# A minibinder for a Cytophaga DUF6686 family protein

The target is a DUF6686 family protein from Cytophaga, or possibly one domain of it: MSEFCSINILCESPNGKIYTCDSCAEKVVFCYKNITQSMCKKYFNKFSKNVFNLNPKAFFKDFPFEKRIHIRTEWNALFYSFTKKEILEIQILLKQADFKLNLFDRYALYLN

The starting design is a 64-residue minibinder: QSFFNSNSLFLVKFETEDGIPILVPLPFDASKLTKEIIEELKEDFKEFAEELGGEIVEVEFEEQ

Structure prediction before any mutation:
């Protein structure tokens, strides 16, 4: 018998979506274009901080012929590769998701 | 009942560097929100807007 999963969308944009699932405790699903990665919350926080610490404008100013920034994943042999615009979009998505997760934790008694 | 109907939207507006507005709908139970909690929420959203490096955003709440 398959278990019903209630999805909680944290943020959404034309190219991406980040959500949690009630039956998959402590899992945050990151979707961006053709990438879908289910992350435990601890890793999601680490991944988010690593992306927040990127300065794409400075990077492409310092390396003007580069087209992409490579971001480490949980797997040493696998990197995500994003353009400046994609990094900026992802930073906004991650900040929204991080903010909502913290907000829901702080105000849990006041949610539906 | 939905907190996102036309008369009870909990809305925060930001402008990104590219001028894209961000809207953050929130599923709060309106019967539990006090003025004190609303002011705390406003401060949290103000800090969030500053974190995005964007313009100061007016936070608007609509009650049903």
């Amino acid at each position: 018998m398959s278990e019903f999963c209630s999805i909680n969308i944290l943020c959404e944009s034309p190219n991406g979506k980040i959500y949690t699932c009630d039956s998959c405790a402590e899992k945050v699903v990151f979707c961006y274009k053709n990438i879908t990665q289910s992350m435990c919350k601890k890793y999601f926080n680490k991944f988010s901080k690593n992306v927040f610490n990127l300065n794409p404008k400075a990077f492409f100013k310092d390396f003007p012929f580069e087209k992409r920034i490579h971001i480490r994943t949980e797997w040493n042999a696998l990197f995500y590769s994003f353009t400046k615009k994609e990094i900026l979009e992802i930073q906004i998505l991650l900040k929204q998701a991080d903010f909502k997760l913290n907000l829901f934790d702080r105000y849990a008694l006041y949610l539906n | 009942q939905s907190f996102f109907n036309s008369n009870s939207l909990f809305l925060v507006k930001f402008e990104t560097e590219d001028g894209i507005p961000i809207l953050v709908p929130l599923p709060f139970d309106a019967s539990k929100l006090t003025k004190e909690i609303i002011e705390e929420l406003k401060e949290d959203f103000k800090e969030f807007a500053e974190e995005l490096g964007g313009e100061i955003v007016e936070v608007e709440f609509e009650e049903q």

The site centres on a helical stretch of the target, from Ile92 to Tyr107, and the tail that follows it to Asn112. It mixes hydrophobic and aromatic side chains, such as Phe99, Leu103 and Tyr107, with the positive charges of Lys95, Lys100 and Arg106. The binder lays its second strand and first helix along this surface. All structures and binding effects here are predictions, not measurements, and may be mistaken.

Each mutant is compared with its parent, the best design up to that point. Changes are always in the binder, and the residues they are said to contact belong to the target.

## The binder's helix and neighbouring strand

The first mutant changes Phe48 to Met. In the parent, this ring projects from the binder's helix against the target's Lys95, Gln96 and Phe99. The change is predicted to be damaging, and the mutant cannot be placed on the target with confidence. Methionine is still hydrophobic, so the site may prefer a broad, rigid ring to a flexible chain.

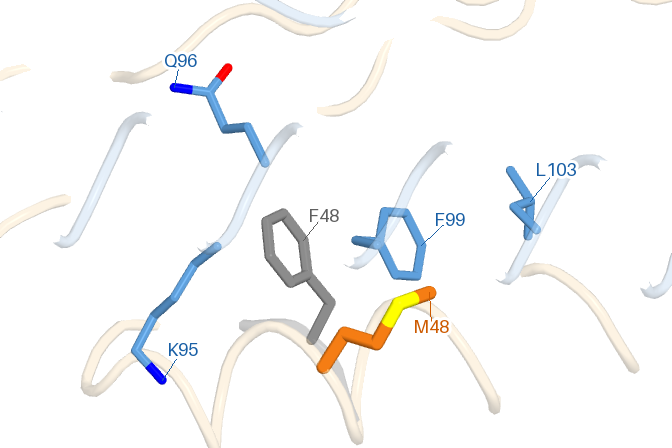
Phe48 to Met, laid onto the parent's pose, with the old side chain gray, the new one orange and the target's Lys95, Gln96, Phe99 and Leu103 blue. Dashes in these pictures mark polar contacts in a single prediction; the text goes by what most predictions agree on, which may be fewer bonds.

The next mutant combines Glu17 to Asp, Phe45 to Val, Phe48 to Gln and Glu51 to Ala. Loop residue Glu17 has no steady contact, while in the helix Phe45 rests on Phe99 and Leu103, Phe48 covers the adjoining patch and Glu51 grazes Lys95. This is a poorer predicted binder, again without a reliable pose. Removing both rings around Phe99 is a plausible cause, though the changes cannot be separated.

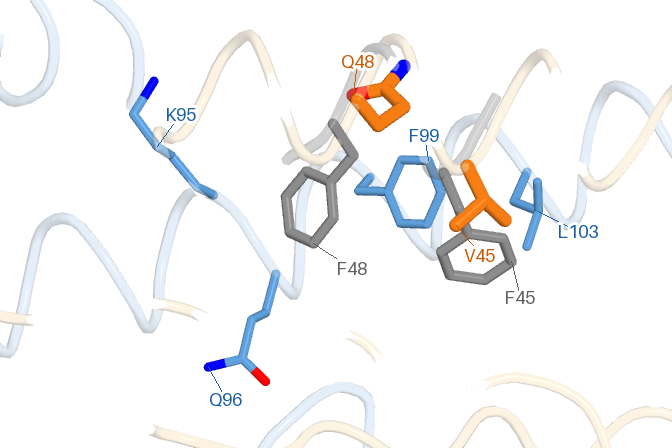
Phe48 to Gln and Phe45 to Val, laid onto the parent's pose beside the target's Lys95, Gln96, Phe99 and Leu103.

Still on the starting design, Asp18 to Glu in a loop accompanies Ile22 to Val, Leu26 to Phe and Phe28 to Leu in the second strand. Asp18 has no regular partner, Ile22 touches Ile92 and Gln96, Leu26 touches Leu103, and Phe28 lies against Tyr107, Tyr110 and Leu111. The combination is predicted to be advantageous and becomes the parent.

Phe26 now spans Lys100, Leu103, Phe104, Tyr107 and Leu111, and the longer Glu18 forms a salt bridge with the target's Lys57. Val22 keeps Gln96, while Leu28 keeps Tyr110 and hydrogen-bonds through its backbone to Asn112. Elsewhere, the binder's Glu51 pairs with Lys95, and the backbones of Glu40 and Leu41 bond to Tyr107. In exchange, Pro27 loses its hold on Phe104 and Asn112, and Glu40 its packing against Tyr107. The ring at 26 looks like an important gain, but this mutant alone cannot assign credit.

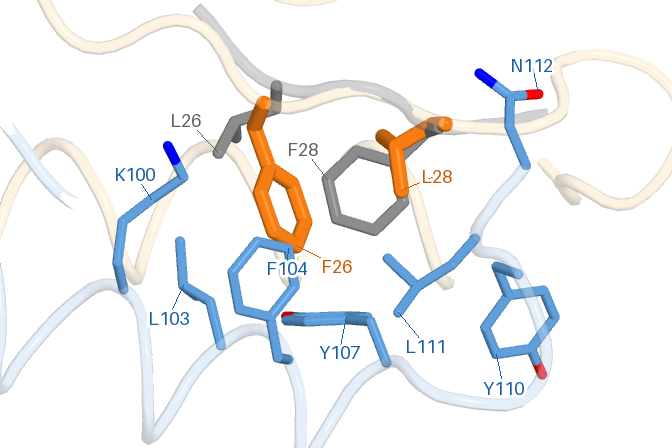
Leu26 to Phe and Phe28 to Leu, with the target's Lys100, Leu103, Phe104, Tyr107, Tyr110, Leu111 and Asn112.

Glu51 to Tyr replaces the helix residue that now pairs with Lys95. The result is a poorer predicted binder. Tyrosine leans against the lysine but cannot complement its charge, which probably matters here. The salt bridge from the binder's Glu18 to the target's Lys57 also disappears.

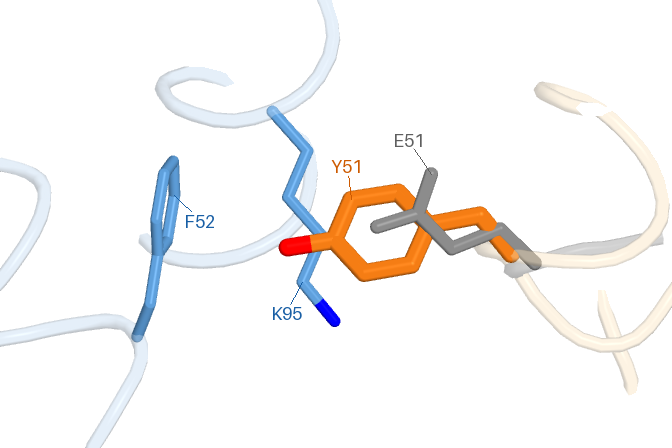
Glu51 to Tyr, with the target's Phe52 and Lys95.

Leu41 to Met alters a helix residue that sits against Leu103 and Tyr107 and bonds to the latter through its backbone. This change is predicted to be damaging. Met41 retains only the packing with Tyr107, and the neighbouring Glu40 trades its backbone bond to that tyrosine for packing. Leucine's branched end seems to fill this space better than a linear chain.

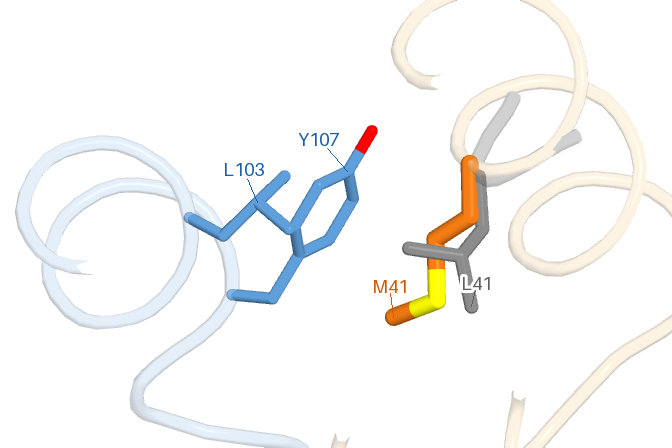
Leu41 to Met, with the target's Leu103 and Tyr107.

## The strands and the surface around Lys100

Phe26 to Arg puts a positive charge where the ring contacts Lys100, Leu103, Phe104, Tyr107 and Leu111. The mutant is a far poorer predicted binder, with no dependable placement on the target. The likely problem is the cost of burying a charge among hydrophobic groups, close to an already positive lysine.

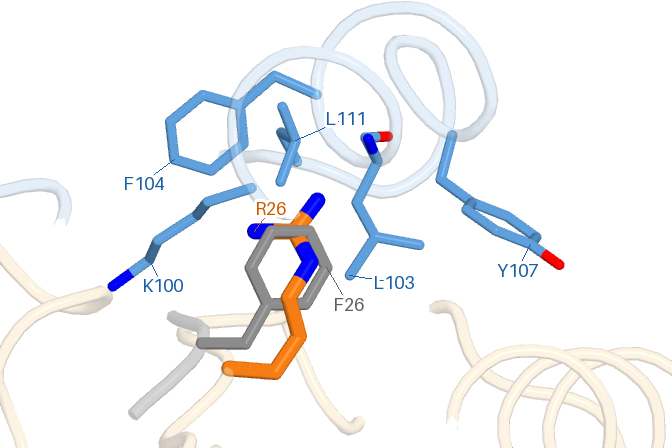
Phe26 to Arg, with the target's Lys100, Leu103, Phe104, Tyr107 and Leu111.

Next door, Pro25 to Asp changes a residue whose backbone hydrogen-bonds to Lys100. It is predicted to be advantageous and is carried forward. Asp25 preserves that bond and adds a salt bridge to the same lysine, so charge pairing is the simplest explanation.

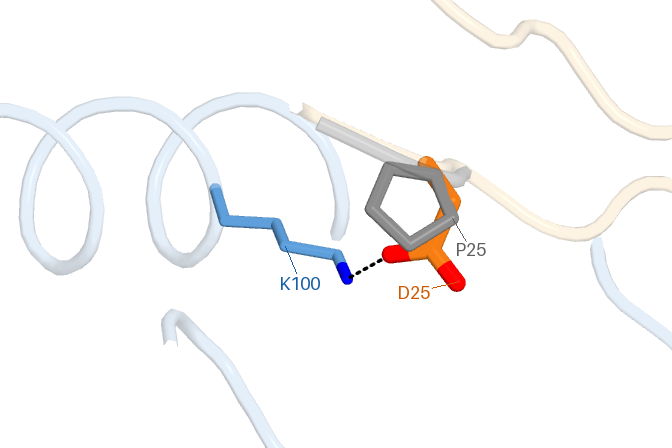
Pro25 to Asp, with the target's Lys100.

Phe14 to Ile lies in the first strand, where the old ring makes no lasting contact with the target. This gives a better predicted binder and the next parent. Ile14 makes no steady contact either, although the binder's Val24 regains the packing against Lys100 that it had at the start. The effect may be indirect, through the binder's own packing, but the contacts do not settle it.

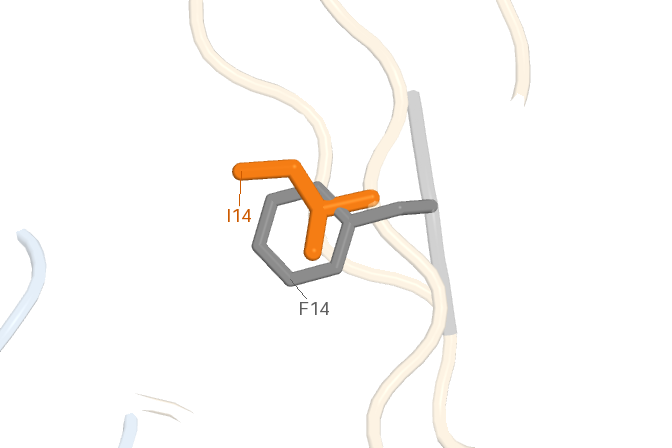
Phe14 to Ile, with no target residue near enough to draw.

## The target's tail and adjoining helix

Gln1 to Asp, Pro27 to Thr, Asp29 to Ser and Phe48 to Trp arrive together. Gln1 has no steady partner, and Pro27 only brushes Phe104, Leu111 and Asn112. Asp29 bonds through its backbone to Tyr110 and Asn112, while Phe48 still covers Lys95, Gln96 and Phe99. The set is predicted to be severely damaging, and no trustworthy pose emerges. Tryptophan may be too bulky at 48, but the other changes could equally contribute.

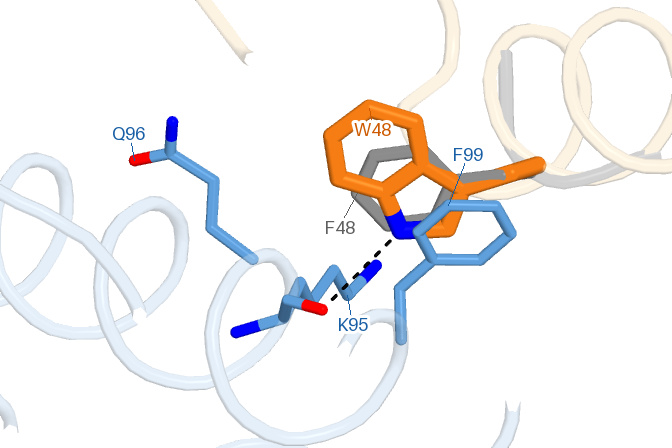
Phe48 to Trp, with the target's Lys95, Gln96 and Phe99.

Another mutant carries Phe4 to Asn, Pro27 to Ala and Ile37 to Val. Phe4 is a loop residue without a regular contact, Pro27 makes the same glancing touches, and Ile37 in the helix meets Tyr107 and Tyr110. It is a better predicted binder, and all three changes are kept. Asn4 stays out of the interface, Ala27 just grazes Leu111, and Val37 holds the same tyrosines. The binder's Asp29 gains packing against Asn112 and Asp44 against Arg106, while the backbone bonds from Leu28 and Asp29 to Asn112 are lost. These exchanges offer no clear explanation for the gain.

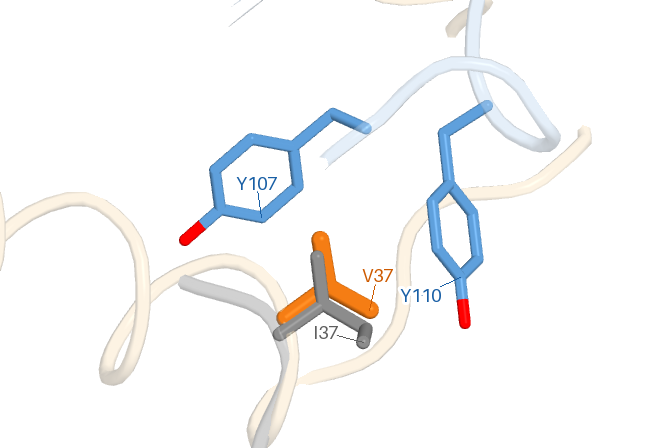
Ile37 to Val, with the target's Tyr107 and Tyr110.

Phe26 to Val shortens the side chain that, in this parent, lies against Leu103, Phe104, Tyr107 and Leu111. The change is predicted to be damaging. Valine scarcely reaches Leu111, and the packing just gained by Asp29 and Asp44 goes, although Leu28 recovers its bond to Asn112. Because this is a single change, it suggests that position 26 needs reach and surface area as well as hydrophobicity.

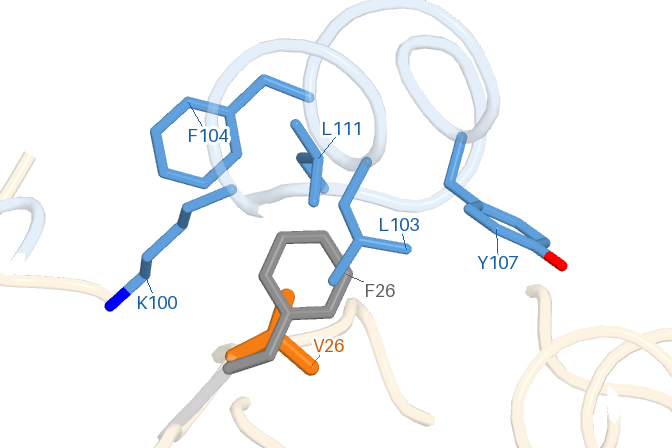
Phe26 to Val, with the target's Lys100, Leu103, Phe104, Tyr107 and Leu111.

Thr16 to Phe and Glu18 to Tyr are then combined with Asp44 to Val and Phe45 to Met. Thr16, in the first strand, lightly touches Ile92, and Glu18 pairs with the target's Lys57. In the helix, Asp44 contacts Phe99, forms a salt bridge with Arg106 and hydrogen-bonds to Tyr107, while Phe45 rests on Phe99 and Leu103. The outcome is a much poorer predicted binder whose position on the target is uncertain. Neither replacement for the acids can form a salt bridge, which may be part of the cost.

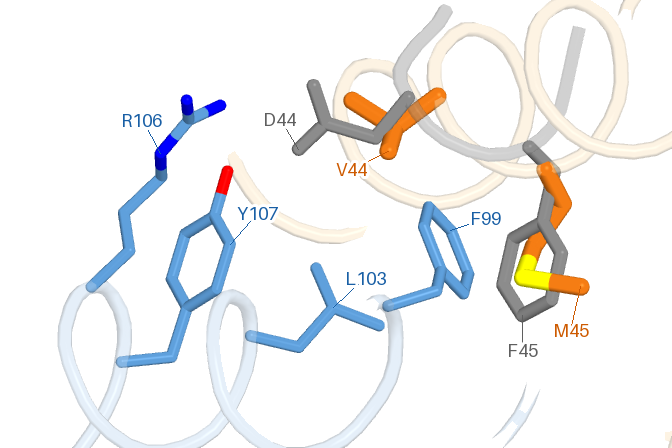
Asp44 to Val and Phe45 to Met, with the target's Phe99, Leu103, Arg106 and Tyr107.

## Along the second strand

Leu23 to Asp changes a strand residue that only skims Gln96. It is predicted to be tolerated, with essentially no difference, and the parent keeps its leucine. Asp23 makes a backbone hydrogen bond to Gln96, while Asp44 loses its packing against Arg106. Unlike Asp25, this acid finds no positive partner, which may be why it adds nothing.

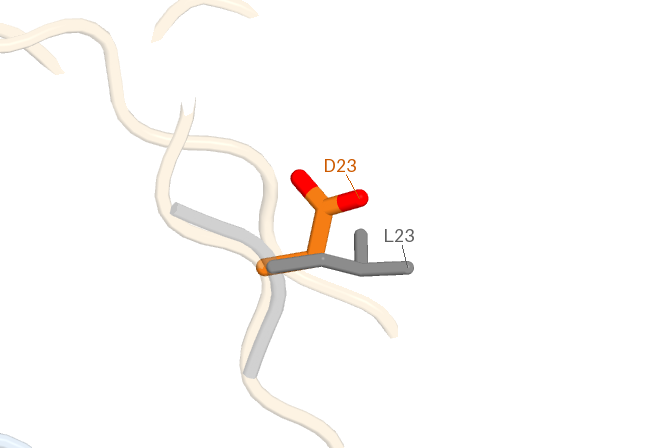
Leu23 to Asp, with no target residue close enough to be shown.

The following mutant has Ser2 to Asn, Leu23 to Ala, Phe26 to Tyr and Glu40 to Met. Ser2 has no steady contact, Leu23 skims Gln96, Phe26 fills the patch around Leu103 and Phe104, and Glu40 meets Tyr107 through packing and a backbone bond. Together they are predicted to be strongly damaging, leaving no convincing pose. A hydroxyl may fit badly in the hydrophobic surroundings of 26, but its effect is not isolated.

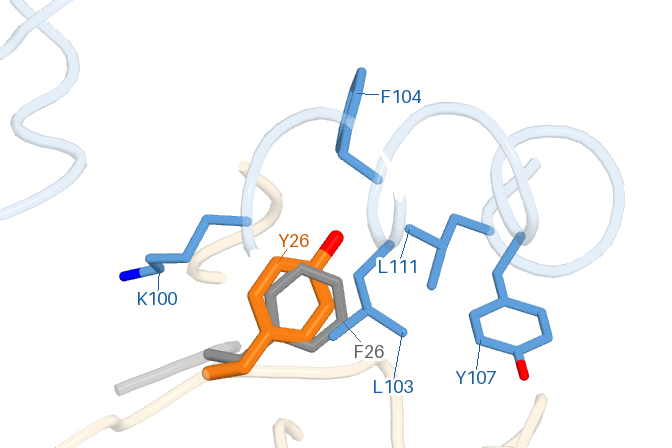
Phe26 to Tyr, with the target's Lys100, Leu103, Phe104, Tyr107 and Leu111.

Phe26 to Tyr also appears with Leu28 to Phe, Asp29 to Lys and Glu40 to Tyr. Phe26 and Glu40 start as just described, Leu28 touches Tyr107 and Tyr110, and Asp29 pairs backbone to backbone with Tyr110 while resting on Asn112. This is a far poorer predicted binder. Tyr26 keeps only Leu103, Phe28 shifts to Leu111, and Lys29 loses the backbone bond and merely brushes the tail. Tyr40 preserves the contacts of Glu40, so the loosened strand is the more likely cause.

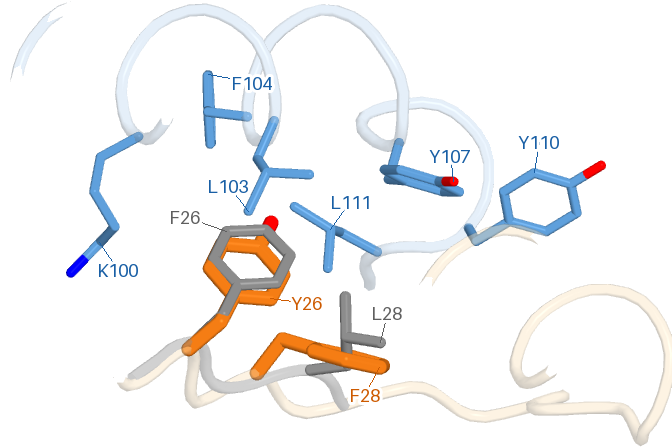
Phe26 to Tyr and Leu28 to Phe, with the target's Lys100, Leu103, Phe104, Tyr107, Tyr110 and Leu111.

Ile20 to Tyr, Val22 to Tyr and Phe26 to Ala redistribute bulk along the strand, where the old residues contact Ile92, Gln96 and the patch around Leu103, respectively. The combination is predicted to be highly damaging. Tyr20 hardly touches Ile92, Tyr22 simply keeps Gln96, and Ala26 retains just a trace of contact with Leu103. At Asn112, a backbone bond from Leu28 replaces the packing by Asp29. The new rings apparently cannot make up for the one removed.

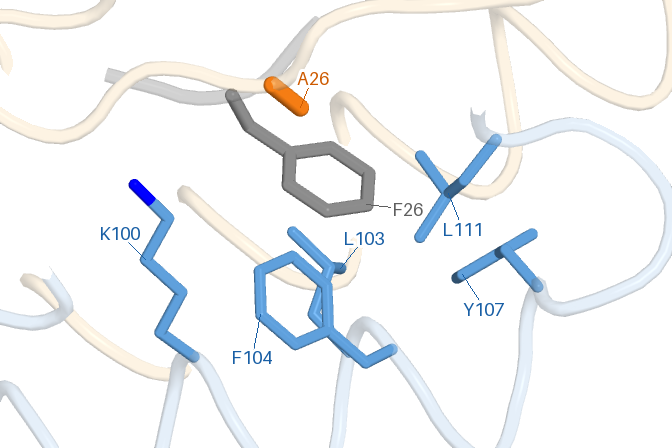
Phe26 to Ala, with the target's Lys100, Leu103, Phe104, Tyr107 and Leu111.

Asn7 to Asp, Val24 to Ile and Phe26 to Tyr come next. Asn7 in the first strand hydrogen-bonds to Asn112, Val24 sits against Phe99 and Lys100, and Phe26 occupies its usual patch. The mutant is a much poorer predicted binder, which the contacts do little to explain. Asp7 keeps its bond and Ile24 loses only Lys100. Tyr26 retains the ring's contacts, adds Lys100 and even bonds to the backbone of Leu103. Burying the hydroxyl, or placing an acid near the end of the target chain, might carry a hidden cost.

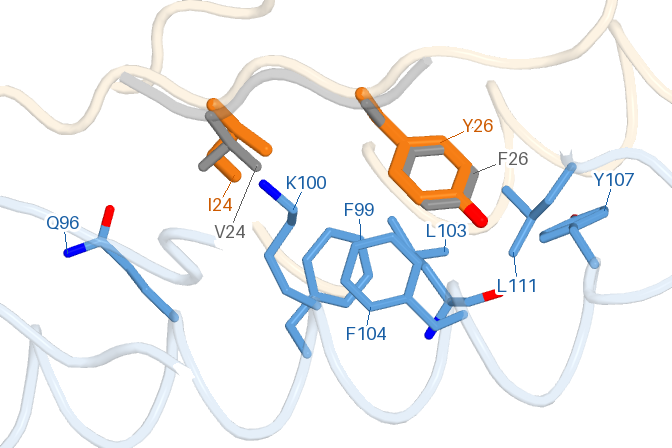
Phe26 to Tyr and Val24 to Ile, with the target's Gln96, Phe99, Lys100, Leu103, Phe104, Tyr107 and Leu111.

Asn7 to Pro, Asp29 to Glu and Val37 to Thr all face the target's tail. Asn7 bonds to Asn112, Asp29 holds Tyr110 and Asn112, and Val37 touches Tyr107 and Tyr110. These changes are predicted to be damaging. Pro7 loses the bond, Glu29 preserves the old contacts, and Thr37 keeps its packing while adding a hydrogen bond to Tyr110. Proline may disturb the first strand, or a polar group may suit position 37 less well.

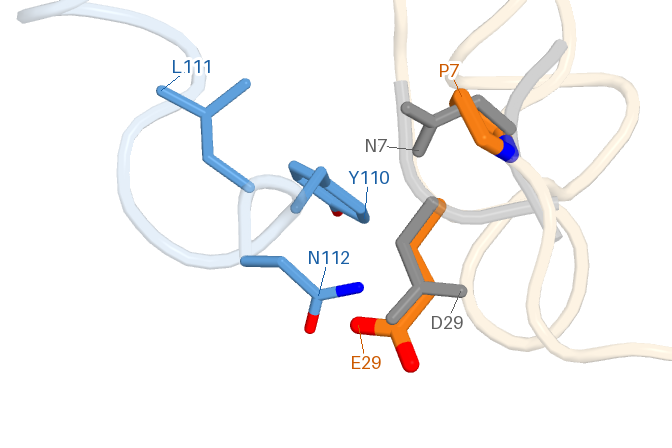
Asp29 to Glu and Asn7 to Pro, with the target's Tyr110, Leu111 and Asn112.

## The interface as a whole

The best design overall is: QSFNNSNSLFLVKIETEEGIPVLVDFALDASKLTKEVIEELKEDFKEFAEELGGEIVEVEFEEQ

It carries Phe4 to Asn, Phe14 to Ile, Asp18 to Glu, Ile22 to Val, Pro25 to Asp, Leu26 to Phe, Pro27 to Ala, Phe28 to Leu and Ile37 to Val. It is a far better predicted binder than the starting design, and its interface is modelled with confidence.

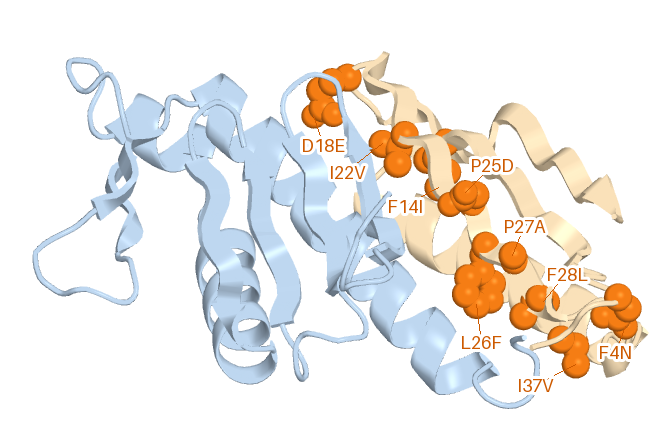
The final complex, with the target pale blue, the binder pale orange and side chains that differ from the start as orange spheres.

The predictions favor a closely fitted hydrophobic centre. On the binder, that means Phe26 against Leu103, Phe104, Tyr107 and Leu111, a branched Leu41 against Leu103 and Tyr107, and Phe48 against Lys95, Gln96 and Phe99. Single changes support each of these. Phe45, Leu28 and Val37 extend that surface, though they vary only in combinations.

Around the centre, the predictions favor acids facing the target's positive charges. The clearest cases are Asp25 with Lys100 and Glu51 with Lys95, with less direct support for Asp44 with Arg106 and Glu18 with the target's Lys57. The preferred design also keeps the backbone bond from Asp29 to Tyr110 and has isoleucine at 14, outside the interface.

They argue against a small or positively charged residue at 26, methionine at 41 or 48, and trading a paired acid for a ring. Tyrosine at 26 also deserves caution: it is never tested alone, but every mutant carrying it is a far poorer predicted binder, even when it gains a hydrogen bond.